User: What surface does this minibinder cover on its target, large ribosomal subunit protein bL9 from Desulfovibrionales?

Target: MKVILRSDMDNLGRLGEEVNVRPGYARNYLVPKGLAMEATPANKNAFEQERRKLQEKMDAVRADAEQVAEKLENAVVELSVRVGENEKLYGSVTSGHIADALAEQGIVIDKKKIVLENPIRSLGEFDIDVKLHPDVQTTLKVVVKRHDREEQPKEQQEEE

Starting binder: SEEEENALFFALINLAKRMEELLEELEESEELSEEEIEERLKEFAYEEFEEMIKYLPGYDPEYLKRLIEVVMDIVEQER

Folding the sequences together gives this model.
């Protein structure tokens, strides 16, 4: 009896391999346990349909990630931080702070997707990697500036 | 190759099915928060990943890990 393995089996073969087995072994163990399927045209067609469905879902997830990446390419995150002597930060800028700032701009992402090995501890401009999807990665511009008496005055907004 | 691609998709389809079953069990218990459920699913998926790299030698382990993460996202979206 020919079966296609749905699991890797040391004594039979590799995952996806078509092998011959005793009919009783297939009917009473392999097939009921989901370890193999009978290599019929009907079962091969059913597998191909499942493969197409999974591929379509994977493509949709990727497309969604690509849309978010496009928004991030056009975005700039500005963070105002307190500084001590020698322009060192009292604290640090984390991926959480960046994610919160993006959310204020209407871009919601999981902070775990922001690649930040070490929190930012200095002023300046930084290009931060964001891995939105295994095949979709982009960079985000993050500007860390001093927050003291230089906050954005309403006078600048009203001077028009 | 076609055989390697078939093996990959068998593995991914089986992973998705097992994750959906585990998700139903964890939600039915009502003992865990959504974050704890997600963490349990990730642990399960990475344990299955460790088995997959042994049996899918034609694929880069990092690529397999990335595909498994996509499958986890699909399962979570269909809740």
């Amino acid at each position: 009896m020919k079966v296609i393995l749905r699991s890797d089996m040391d004594n039979l073969g590799r995952l996806g391999e078509e092998v011959n087995v005793r009919p009783g072994y297939a009917r009473n163990y392999l097939v009921p346990k989901g370890l193999a399927m009978e290599a019929t045209p009907a079962n091969k067609n059913a597998f191909e349909q499942e493969r197409r469905k999974l591929q379509e879902k994977m493509d949709a997830v990727r497309a969604d990630a690509e849309q978010v990446a496009e928004k991030l390419e056009n975005a700039v995150v500005e963070l105002s931080v307190r500084v001590g002597e020698n322009e060192k930060l009292y604290g640090s800028v984390t991926s959480g702070h960046i994610a919160d700032a993006l959310a204020e701009q209407g871009i919601v992402i999981d902070k775990k997707k922001i690649v930040l090995e070490n929190p930012i501890r200095s002023l300046g401009e930084f290009d931060i990697d964001v891995k939105l999807h295994p095949d979709v990665q982009t960079t985000l511009k993050v500007v860390v500036k001093r927050h003291d008496r230089e906050e954005q005055p309403k006078e600048q907004q009203e001077e028009e | 190759s076609e055989e390697e691609e078939n093996a990959l998709f068998f593995a991914l389809i089986n992973l998705a099915k097992r994750m959906e079953e585990l998700l139903e069990e964890l939600e039915e218990s009502e003992e865990l928060s959504e974050e704890e459920i997600e963490e349990r699913l990730k642990e399960f998926a990475y344990e299955e990943f460790e088995e997959m790299i042994k049996y899918l030698p034609g694929y880069d382990p990092e690529y397999l890990k990335r595909l498994i993460e996509v499958v986890m996202d699909i399962v979570e979206q269909e809740r």

Advisor: It covers one face of a long helix, where nonpolar side chains lie among charged ones, and the strands and loops on either side. The 79-residue binder meets this surface mainly with helices 1 and 3. All structures and outcomes here are computed predictions, with no binding measured.

User: In the first round, is complex formation favoured or disfavoured by K17P, Y55V, R66I and L67M together?

Advisor: Strongly disfavoured, the prediction says, so the start remains the running best. Originally, binder Lys17 and Arg66 form salt bridges with target Glu50 and Asp135, while binder Tyr55 and Leu67 rest against target Asp8 and Met58. The variant cannot be placed reliably, so its contacts are unknown. Proline may disrupt helix 1, but no mutation is isolated here.

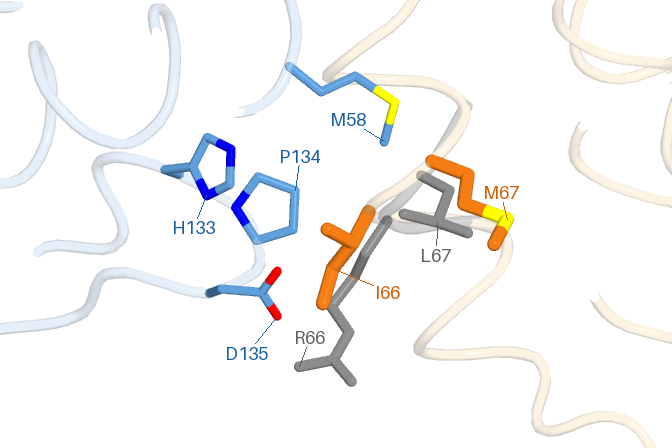
R66I and L67M, with the variant laid onto the earlier pose near target Met58, His133, Pro134 and Asp135; old side chains are gray, new ones orange and target residues blue. Here and below, any dashes link polar atoms that lie close in one sampled model; the discussion ignores those that don't recur across predictions.

User: How does Q77E change affinity?

Advisor: Predicted affinity is about unchanged, and the mutation is not kept. Gln77, on binder helix 3, only grazes target Val61, and glutamate finds no lasting partner, so there seems little to lose.

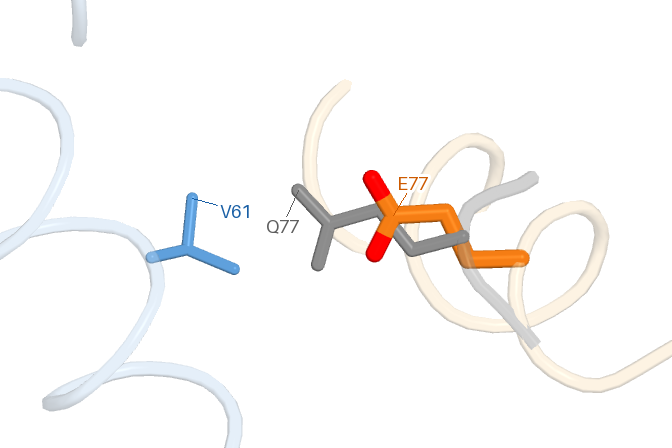
Q77E beside target Val61.

User: Does F10E make this a weaker binder?

Advisor: Yes, it is predicted to be weaker, and it is dropped. Phe10, on binder helix 1, sits among target Ile4, Arg6, Leu15, Gly16, Met37 and Phe47. Glutamate retains only Phe47. Taking a charge out of water and into this largely nonpolar patch is probably costly.

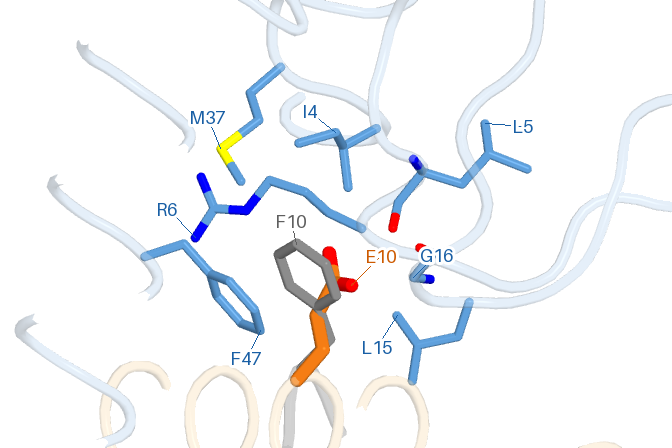
F10E with target Ile4, Arg6, Leu15, Met37 and Phe47.

User: Does R66Q favour or disfavour the complex?

Advisor: Neither; computed formation is essentially unaffected, and the running best stands. On binder helix 3, glutamine keeps arginine's contact with target Pro134 but loses the salt bridge to Asp135. Binder Tyr63 now meets Pro134 and hydrogen-bonds to Asp135, which may compensate.

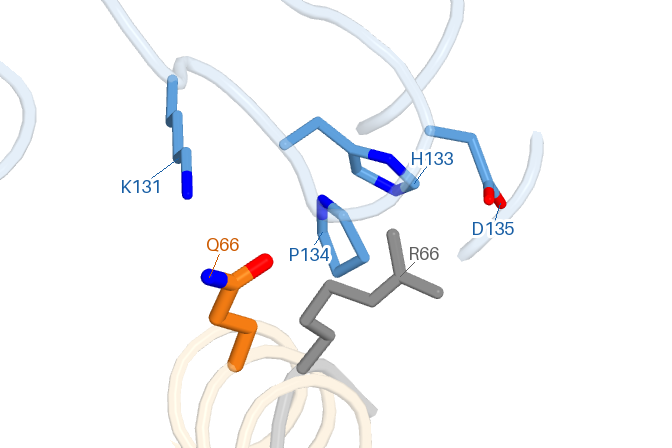
R66Q near target Pro134 and Asp135.

User: What does L12E do to affinity?

Advisor: It lowers predicted affinity sharply and is discarded. Leu12, on binder helix 1, lies against target Leu54, whereas the glutamate variant has no dependable placement. A carboxylate probably suits this greasy stretch of the target helix poorly.

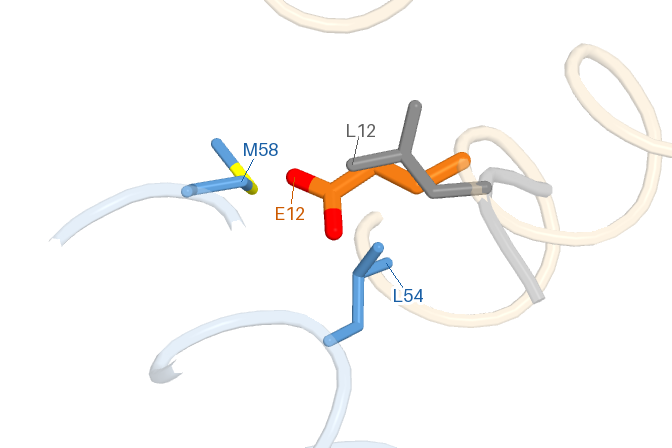
L12E with target Leu54 and Met58.

User: Is the binder weaker with I74V?

Advisor: It is predicted to be stronger, in fact, and becomes the running best. On binder helix 3, valine keeps isoleucine's contacts with target Lys57 and Met58 and adds Val61. Binder Gln77 also gains a hydrogen bond to target Asp64. The smaller side chain may let the helices settle together more closely.

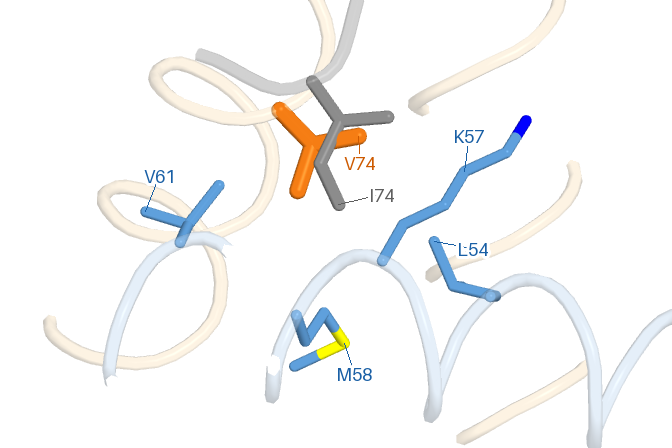
I74V among target Leu54, Lys57, Met58 and Val61.

User: Is complex formation favoured or disfavoured by D73M?

Advisor: Favoured, as modelled, so it joins I74V in the running best. Asp73, on binder helix 3, contacts target Val61, and methionine reaches both Val61 and His133. Binder Glu69 also gains a salt bridge to target Lys131 and contact with Pro134. A long, flexible, uncharged side chain plausibly fits beside valine and a histidine ring better than a short acid does.

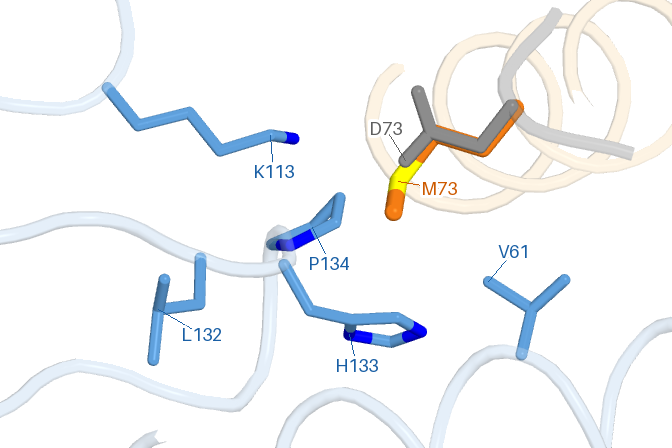
D73M near target Val61, His133 and Pro134.

User: How do I13Y, P57Y, R66Y and V70T together change affinity?

Advisor: They lower predicted affinity, and none is kept from this round. Binder Ile13 sits against target Phe47 and Glu50, whereas tyrosine only skims Arg6, Glu50 and Leu54. Binder Thr70 retains target Met58 but loses valine's contacts with His133 and Pro134, and the hydrogen bond from binder Asn6 to target Arg51 disappears.

There are gains too. Tyr57, in a binder loop, hydrogen-bonds to target Arg14, which proline hardly reaches, and binder Tyr66 trades a salt bridge for contact along target His133, Pro134 and Asp135. A poor fit at binder position 13 could outweigh these, but the effects cannot be separated.

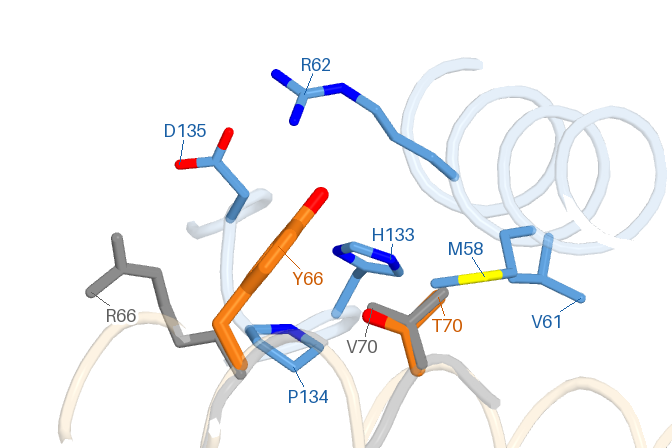
R66Y and V70T with target Met58, His133, Pro134 and Asp135.

User: Does V70T alone weaken the binder?

Advisor: No, predicted binding is about equivalent, and the running best is unchanged. Threonine resembles valine in shape, and from helix 3 it keeps target Met58 and His133 while losing Pro134. Binder Val71 also comes against Met58. This suggests that the previous round's decline involves the other mutations.

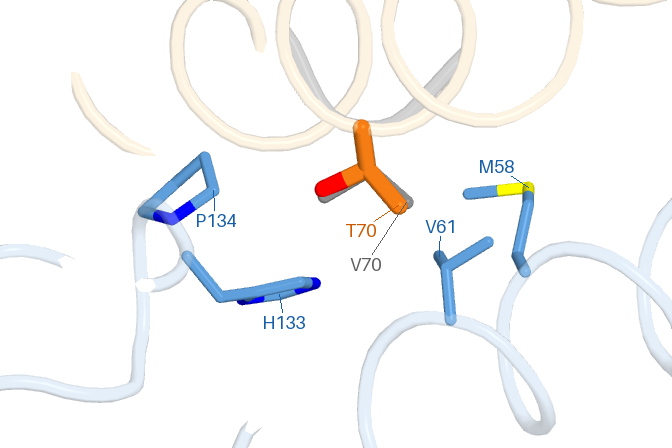
V70T beside target Met58, His133 and Pro134.

User: Does F10T favour or disfavour complex formation?

Advisor: Neither, by the prediction, and binder Phe10 stays. Its ring contacts target Ile4, Arg6, Gly16, Met37 and Phe47, while threonine reaches only Arg6 and Leu15. The contacts do not explain why that loss is tolerated. It does suggest that glutamate's trouble here is charge more than size, although the two variants have different backgrounds.

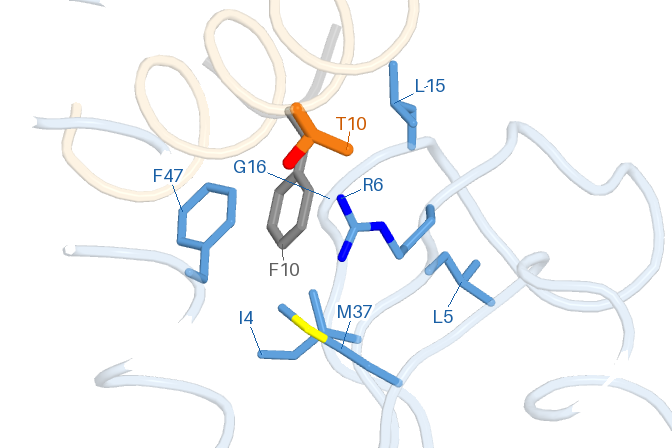
F10T with target Ile4, Arg6, Leu15, Met37 and Phe47.

User: How does E5L affect affinity?

Advisor: It is expected to leave affinity about the same, and is not carried forward. Glu5, on binder helix 1, forms a salt bridge with target Arg51, which leucine merely brushes. Salt bridges open to water often contribute little, and that may apply here.

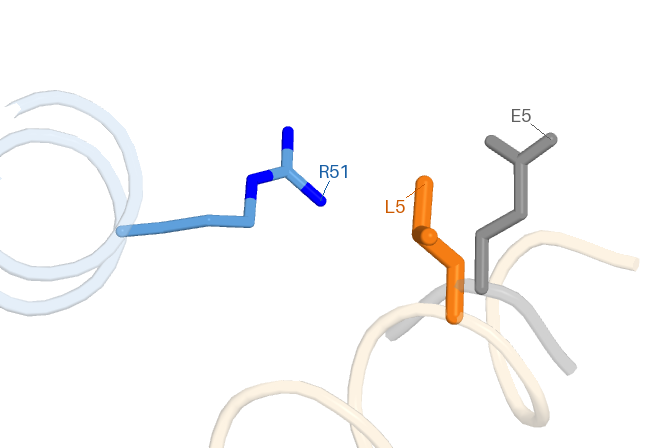
E5L beside target Arg51.

User: Do E5R, A11G, L12F and R66Q together make a weaker binder?

Advisor: Yes, far weaker in the prediction, so the running best holds. Binder positions 5 and 66 lose their salt bridges to target Arg51 and Asp135, and binder Asn6 loses its hydrogen bond to Arg51. Binder positions 11 and 12 remain in glancing contact with target Leu15 and Leu54, respectively.

Since E5L and R66Q each remove a bridge without clear cost, other causes seem likelier. Binder Arg5 may repel target Arg51, glycine may loosen helix 1, or phenylalanine may fit awkwardly. This round cannot distinguish them.

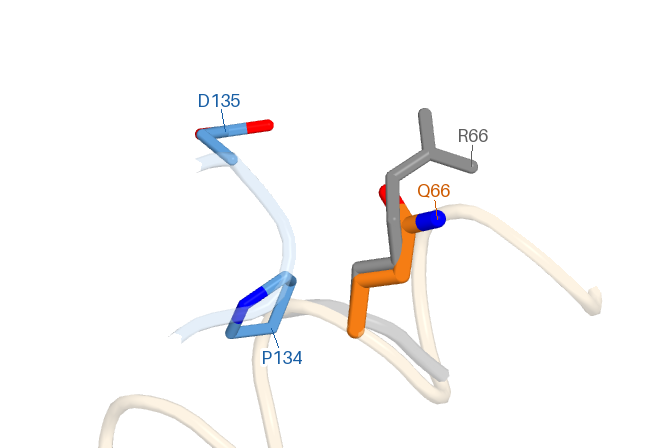
R66Q with target Pro134 and Asp135.

User: Is the complex favoured or disfavoured by V70R?

Advisor: Disfavoured, as computed, and the mutation is dropped. Arginine keeps target Met58 and His133 and adds a salt bridge to Asp59, but loses Pro134. Binder Val74 also parts from target Val61, and binder Glu69 from target Lys131. The tolerated V70T loses Pro134 and Lys131 too, so arginine's bulk or charge may be disturbing the neighbouring packing.

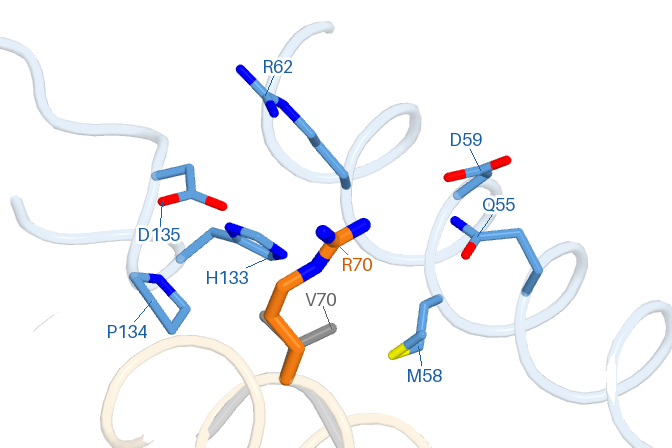
V70R near target Met58, Asp59, His133 and Pro134.

User: How do E3Q, N14D, Y55Q and V70T together change affinity?

Advisor: They raise predicted affinity, and all four enter the running best. Glu3, on binder helix 1, has no stable partner, but glutamine hydrogen-bonds to the backbone of target Leu15 and lies against Gly16 and Glu17. Binder Asn6 also gains contact with Gly16.

The other mutations shed contacts. Binder Asp14 loses asparagine's light touch on target Arg6, binder Gln55 only skims target Asp8 and Leu15 where tyrosine rests on Asp8, and binder Thr70 keeps just target Met58. Gln3 is a plausible contributor, since its amide can donate a hydrogen bond and brings no negative charge toward target Glu17, but no variant isolates it.

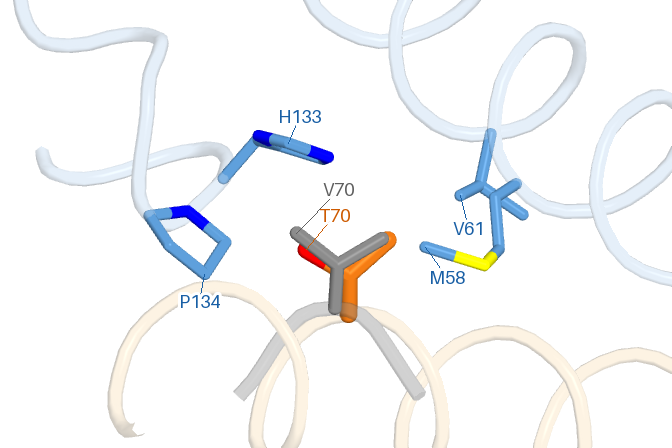
V70T with target Met58, Val61, His133 and Pro134.

User: Does E69W weaken binding?

Advisor: No, modelled binding is about equivalent, and the mutation is not kept. On binder helix 3, glutamate and tryptophan both contact target Pro134, and the large ring finds no additional partner.

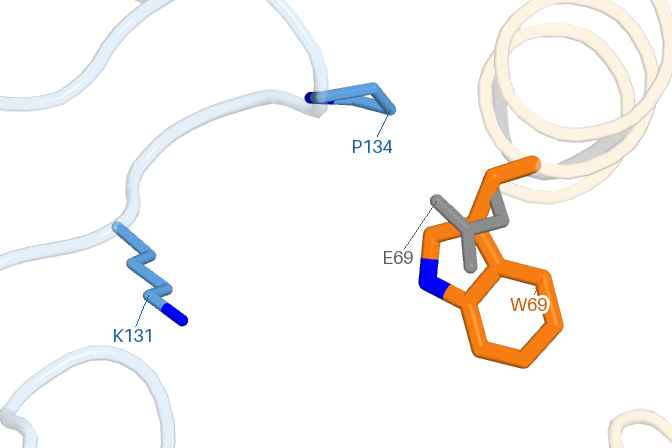
E69W near target Lys131 and Pro134.

User: Does L67R favour or disfavour complex formation?

Advisor: Neither is predicted, so the running best stays. Leu67, on binder helix 3, lightly touches target Met58, while arginine forms a salt bridge with target Asp135. The binder gains packing at target Gln55 and Met58, but loses contact with target Gly16 and the hydrogen bond to Leu15. These changes may cancel.

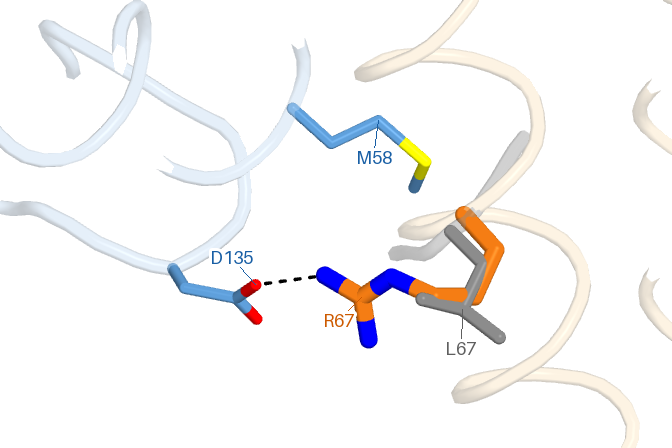
L67R with target Met58 and Asp135.

User: Which design is best overall?

Advisor: The one carrying E3Q, N14D, Y55Q, V70T, D73M and I74V. It is predicted to bind far better than the start, with a confidently modelled interface.

Final binder: SEQEENALFFALIDLAKRMEELLEELEESEELSEEEIEERLKEFAYEEFEEMIKQLPGYDPEYLKRLIETVMMVVEQER

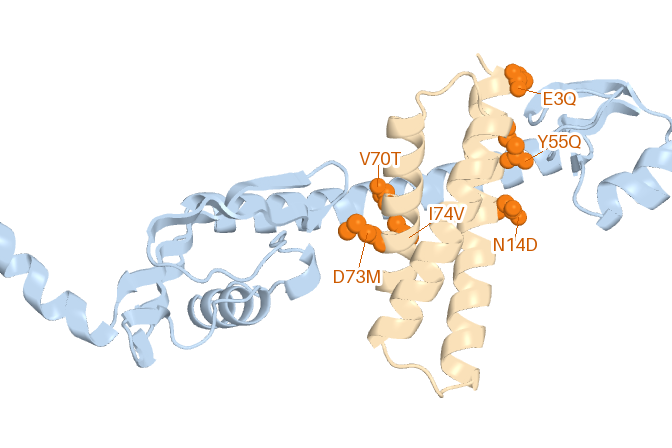
The whole final complex, with the target pale blue, the binder pale orange and side chains that differ from the start as orange spheres.

User: What does this target want from a binder?

Advisor: The predictions favour mostly uncharged contacts from two helices. On binder helix 1, Phe9 and Ile13 cover target Phe47 and Arg51, while binder Phe10 occupies the patch around target Ile4 and Met37, where threonine is also tolerated. Binder Gln3 reaches the target backbone at Leu15, though its support comes only from a combined change.

On binder helix 3, they favour valine at 74 against target Lys57, Met58 and Val61, methionine at 73 beside target His133, and a compact valine or threonine at 70 against target Met58. Binder positions 5, 66, 67, 69 and 77 each tolerate the single substitution tried, and gaining or losing a salt bridge is a poor guide to the outcome.

The predictions argue against glutamate at binder positions 10 and 12 and arginine at 70. Proline or glycine within helix 1, and tyrosine at 13, also warrant caution, although each appears only alongside other mutations.